The target was adenylyl-sulfate kinase from Bacteria candidate phyla.

Target sequence: MHKKTVIWITGLPGTGKTTLAKKVFSLIRLKVPAVFIDGDAVRKMTGNDLGYSVKDRIKNAYRISRLCKLLSDQGLVVVCATVSLFKEIHTWNRRNMPGLFEVFIDTPAHILHQRDRKKLYTKSKAGKITDLVGIHQSYDVPRDPHLIISNSQEKKNLLKRAQLIVESLRL

Starting nanobody, numbered sequentially along the chain: QVQLQESGGGLVQPGGSLRLSCAASGDTSSLAMVGWYRQSPGKQRELVATIEKDGSTIHVYSVKGRFTISRENAKNAWYLQMNSLKPEDTGVYYCHAVTYRNRDSWGQGTQVTVSS

No binding was measured; every structure and outcome here is a prediction.

## Round 1: Tyr100 to aspartate

With aspartate in place of Tyr100, in CDR3, the binder was expected to bind more tightly. The tyrosine had only grazed the target's Asn157 and Lys160, whereas the aspartate hydrogen-bonded to Lys160 through its backbone. Removing the bulky ring may have let the loop settle against the target. The mutation was kept.

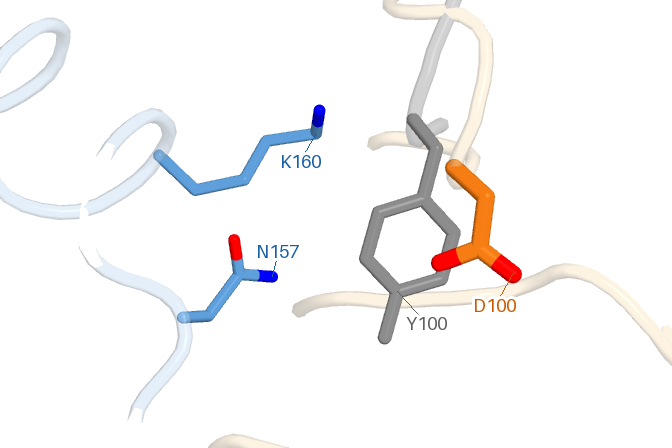
Aspartate (orange) in place of the binder's Tyr100 (gray), with the target's Asn157 and Lys160 in blue. Throughout, dashed lines are the polar contacts of just the one model drawn; the text goes by what most predictions agree on, which may be fewer bonds.

## Round 2: Ile58 to asparagine

The modelled interface with asparagine in place of Ile58, in CDR2, was plausibly far less stable than in the best design so far. Isoleucine had nestled against the target's Ile149, Arg161 and Leu164, and the variant could not be placed reliably. A polar amide probably suited this largely hydrophobic patch poorly. Ile58 stayed.

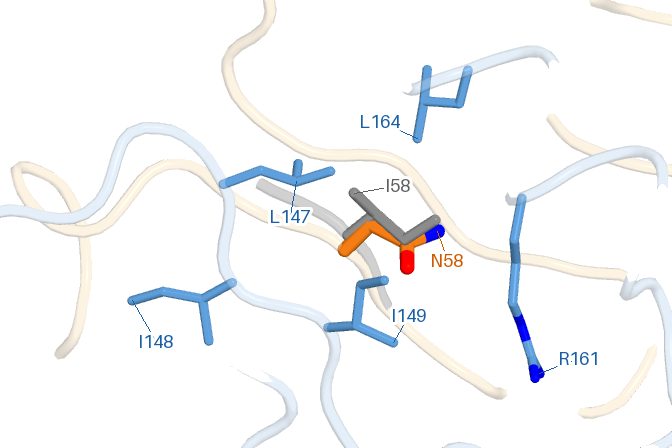
Asparagine in place of Ile58, with target residues including Ile149, Arg161 and Leu164.

## Round 3: Asn102 to arginine

According to the structural model, arginine in place of Asn102, in CDR3, greatly decreased binding. Asparagine had hydrogen-bonded to the target's Lys160. Arginine lay against the neighbouring Leu159 instead, and the binder's Asp100 also lost its bond to Lys160. A long, positive side chain was probably a poor partner for the lysine. The mutation was dropped.

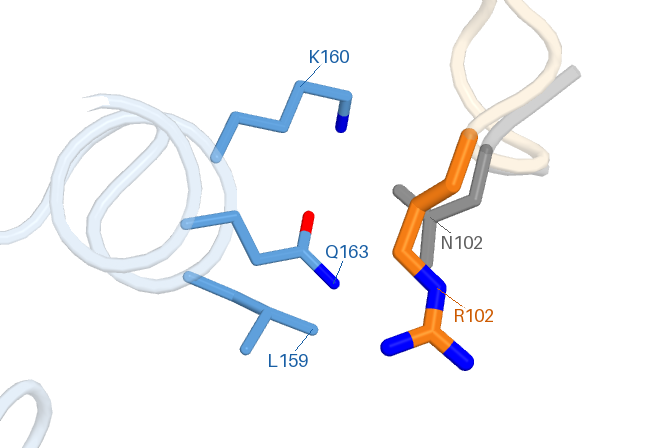
Arginine in place of Asn102, with the target's Leu159, Lys160 and Gln163.

## Round 4: Asn102 to leucine

With leucine in place of Asn102, the binder was expected to bind less tightly. Leucine rested against the target's Leu159 and Lys160, but its side chain could not accept a hydrogen bond. Both replacements had given up that bond, suggesting that it was worth more than the added packing. Asn102 was retained.

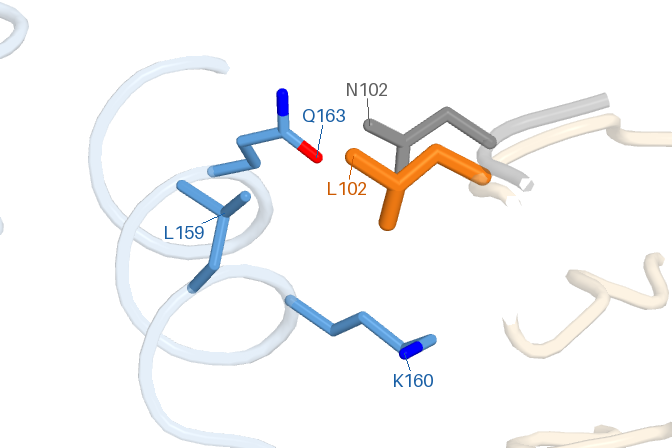
Leucine in place of Asn102, with the target's Leu159, Lys160 and Gln163.

## Round 5: His59 to isoleucine

The predicted interface with isoleucine in place of His59, in CDR2, was plausibly more stable. The backbone hydrogen bond to the target's Ile148 persisted, although histidine's packing against that residue was gone. Nearby, the binder's Tyr61 gained a backbone-to-backbone bond with the target's His146. Beta-branched residues favor extended conformations, so isoleucine may have helped this segment pair with the target's strand. The mutation was carried forward.

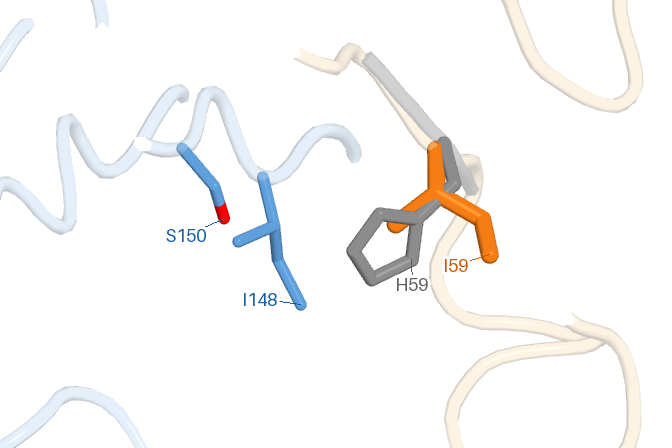
Isoleucine in place of His59, with the target's Ile148 and Ser150.

## Round 6: Met33 to glutamine

According to the model, glutamine in place of Met33, in CDR1, sharply decreased binding. Methionine had lain against both Lys160 and Arg161 of the target, while glutamine kept only the Lys160 contact. The nonpolar methionine probably matched the hydrocarbon stems of these residues better than an amide did. Met33 stayed.

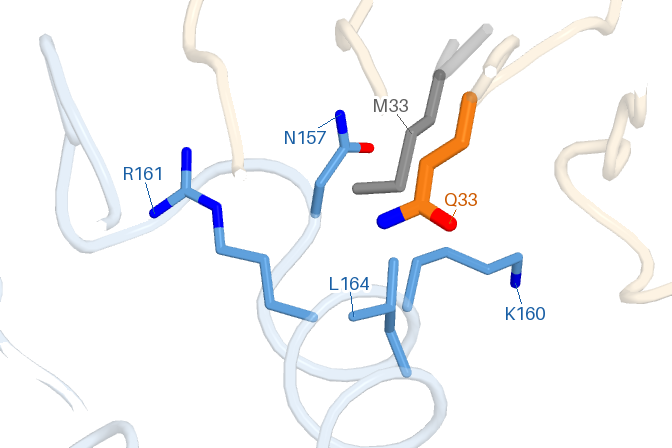
Glutamine in place of Met33, with target residues including Lys160 and Arg161.

## Round 7: Arg101 to serine

With serine in place of Arg101, in CDR3, the binder was expected to bind about as tightly as the best design so far. Neither residue made lasting contact with the target, which probably explained why size and charge mattered so little. The mutation was not adopted.

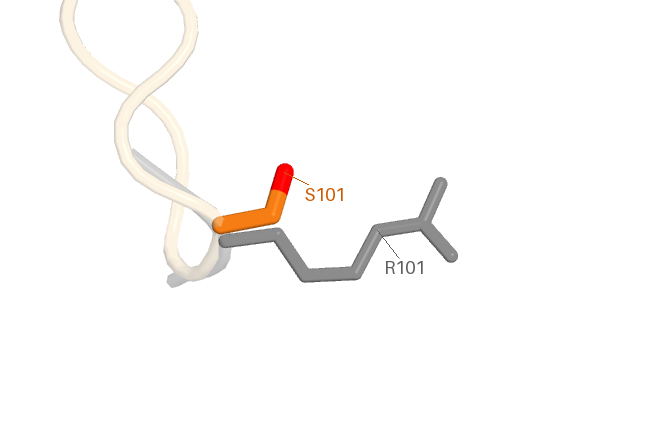
Serine in place of Arg101, with no target residue near enough to be drawn.

## Round 8: Thr57 to tyrosine

The computed interface with tyrosine in place of Thr57, in CDR2, was plausibly more stable. Tyrosine preserved the backbone pairing with the target's Ser150 and also leaned against that serine. The broad ring likely added contact surface that threonine could not supply. Tyr57 joined Asp100 and Ile59 in the best design so far.

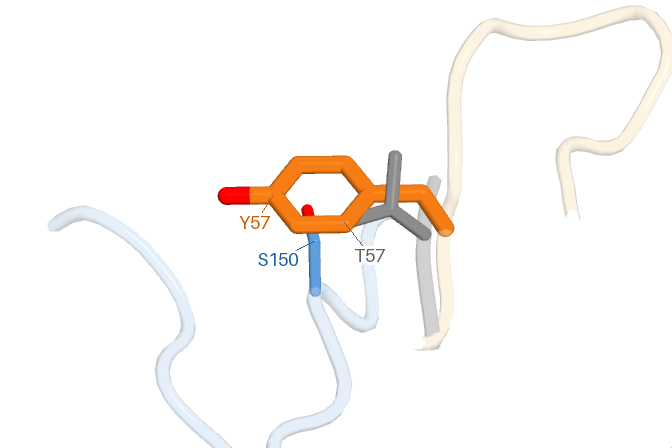
Tyrosine in place of Thr57, with the target's Ser150.

## Round 9: Asp100 to serine

According to the structural model, serine in place of Asp100 left binding essentially unaffected. Serine only brushed the target's Lys160 and lacked the aspartate's backbone bond to it. Neither that bond nor the negative charge therefore seemed essential, and the gain in round 1 may have come mostly from removing tyrosine. Asp100 remained.

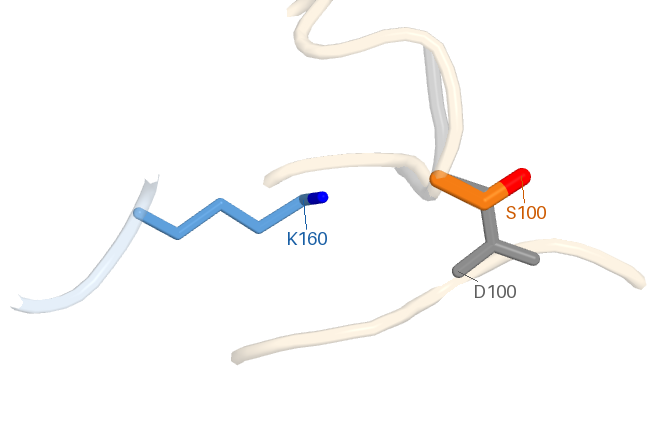
Serine in place of Asp100, with the target's Lys160.

## Round 10: Asp100 to phenylalanine

With phenylalanine in place of Asp100, the binder was expected to bind less tightly. Phenylalanine made only glancing contact with the target's Asn157. Binder positions 100 and 102 both lost their hydrogen bonds to the target's Lys160, and the binder's Ile58 no longer packed against the target's Leu147. Both aromatic residues had now fared worse than both small polar ones, suggesting that a ring disturbed the loop. The mutation was discarded.

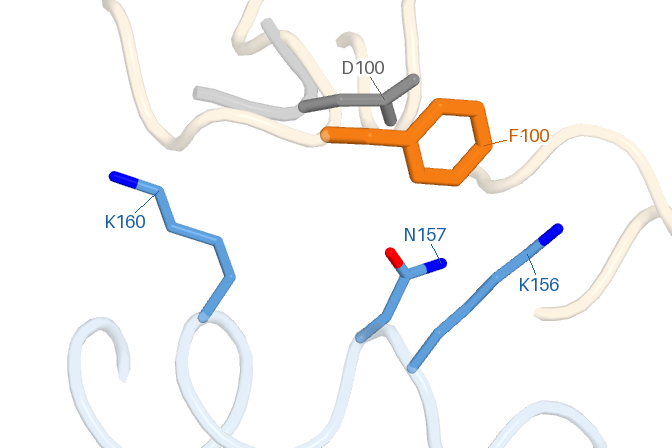
Phenylalanine in place of Asp100, with the target's Lys156, Asn157 and Lys160.

## Round 11: Ile59 to histidine

The modelled interface with histidine back in place of Ile59 was plausibly less stable. Histidine kept the backbone bond to the target's Ile148 and even regained its packing there, so the contacts did not explain the result. It did agree with round 5 and a possible preference for a strand-forming residue. Ile59 stayed.

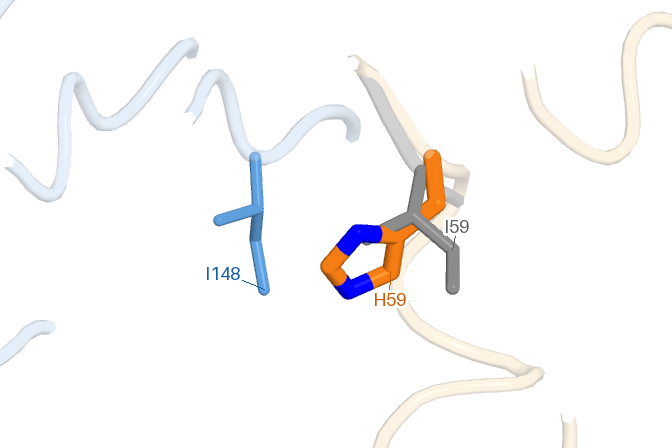
Histidine in place of Ile59, with the target's Ile148.

## Round 12: Ala32 to methionine

According to the model, methionine in place of Ala32, in CDR1, greatly decreased binding. Alanine had sat against the target's Lys160, whereas methionine merely skimmed Lys156 and Asn157. The binder's Asp104 gained a salt bridge with Lys160, but its Asn102 and Ser56 lost hydrogen bonds to the target's Lys160 and Ser152, respectively. The longer side chain probably did not fit and shifted the surrounding loops. Ala32 was retained.

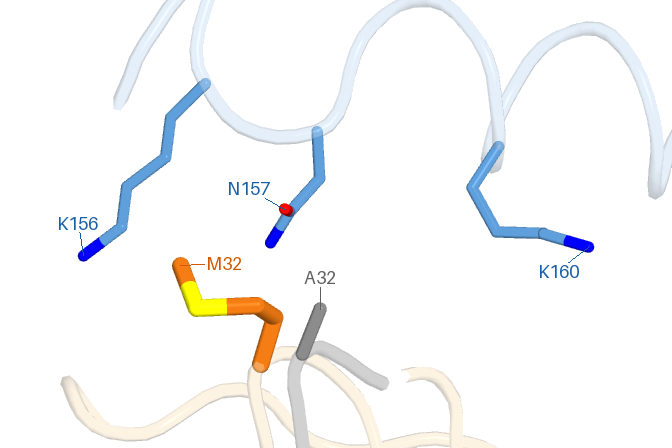
Methionine in place of Ala32, with the target's Lys156, Asn157 and Lys160.

## Round 13: Glu52 to tyrosine

With tyrosine in place of Glu52, in CDR2, the binder was expected to bind far less tightly. Glutamate had formed a salt bridge with the target's Arg161 and a hydrogen bond to its Asn157. Tyrosine touched both but made neither bond. The binder's Ser56 also lost a hydrogen bond to the target's Ser152, while Ile59 gained packing against the target's Ile148. Packing apparently could not replace the charge pair and hydrogen bonds. Glu52 stayed.

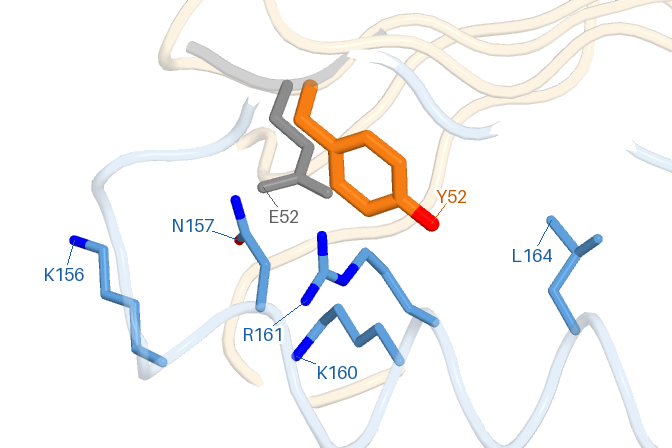
Tyrosine in place of Glu52, with target residues including Asn157 and Arg161.

## Round 14: Ile59 to proline

The predicted interface with proline in place of Ile59 was plausibly much less stable. Isoleucine had paired with the backbone of the target's Ile148, and no dependable binding arrangement emerged for the variant. Proline lacks a backbone amide hydrogen and kinks strands, so it probably broke that pairing. The mutation was dropped.

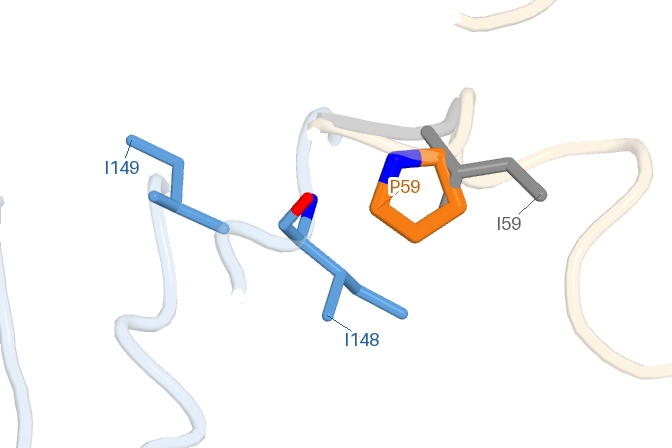
Proline in place of Ile59, overlaid on the earlier design's pose, with the target's Ile148 and Ile149.

## Round 15: Thr50 to isoleucine

According to the structural model, isoleucine in place of Thr50, in CDR2, decreased binding. Both residues contacted the target's Leu164, but in the variant the binder's Ile58 lost its packing against the target's Arg161. The extra bulk may have crowded Ile58. Thr50 remained.

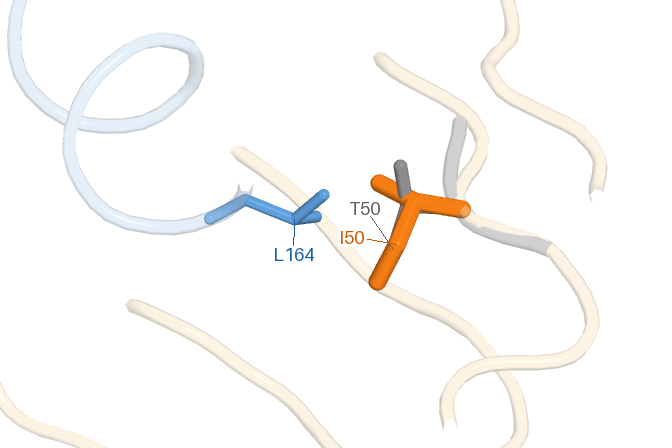
Isoleucine in place of Thr50, with the target's Leu164.

## Round 16: Met33 to asparagine

With asparagine in place of Met33, the binder was expected to bind much less tightly. Methionine had spanned the target's Lys160 and Arg161, but the variant's position was too uncertain for contacts to be read. Together with round 6, this suggested a need for a long, nonpolar side chain. Met33 was kept.

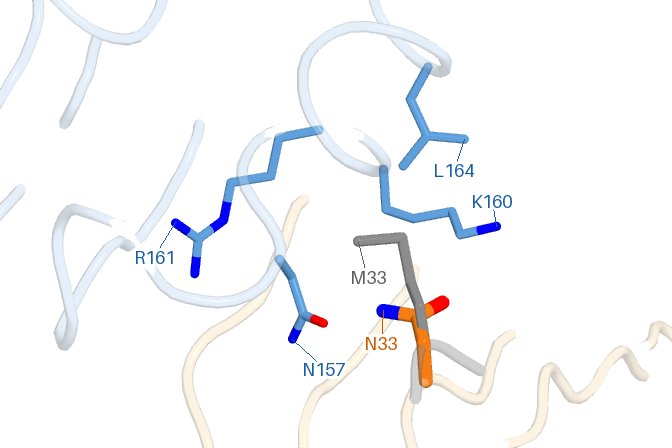
Asparagine in place of Met33, with the target's Asn157, Lys160, Arg161 and Leu164.

## The resulting design

The best design overall carried aspartate in place of Tyr100, isoleucine in place of His59 and tyrosine in place of Thr57. It was predicted to bind far better than the starting nanobody, with a confidently modelled interface.

Final sequence: QVQLQESGGGLVQPGGSLRLSCAASGDTSSLAMVGWYRQSPGKQRELVATIEKDGSYIIVYSVKGRFTISRENAKNAWYLQMNSLKPEDTGVYYCHAVTDRNRDSWGQGTQVTVSS

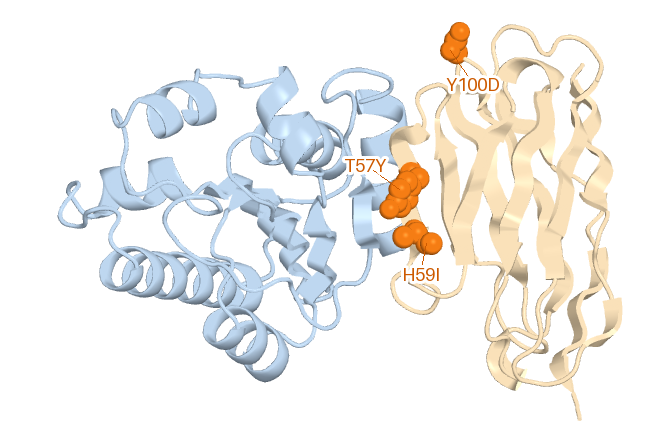
The whole final complex, with the target pale blue, the binder pale orange and the mutated side chains as orange spheres.

## What the target wanted

The predictions favored a binder whose CDR2 paired backbone to backbone with the target's strand at Ile148 and Ser150. Tyrosine was preferred to threonine at binder position 57, and isoleucine to histidine at 59. Between them, the hydrophobic Ile58 covered the target's Leu147, Ile149, Arg161 and Leu164. The binder's framework also made contacts, including Tyr61 with the target's Arg143 to His146 loop, but no mutation tested them.

Around the target's Lys160 and Arg161, the predictions favored a small binder residue at 32, a long nonpolar one at 33, a carboxylate at 52 and a compact hydrogen-bond acceptor at 102. Position 100 did best with a small polar side chain, charged or not, and 101 tolerated either arginine or serine. They argued against polar amides at 33 or 58, proline at 59, added bulk at 32 or 50, aromatic rings at 52 or 100, and trading the hydrogen bond at 102 for packing.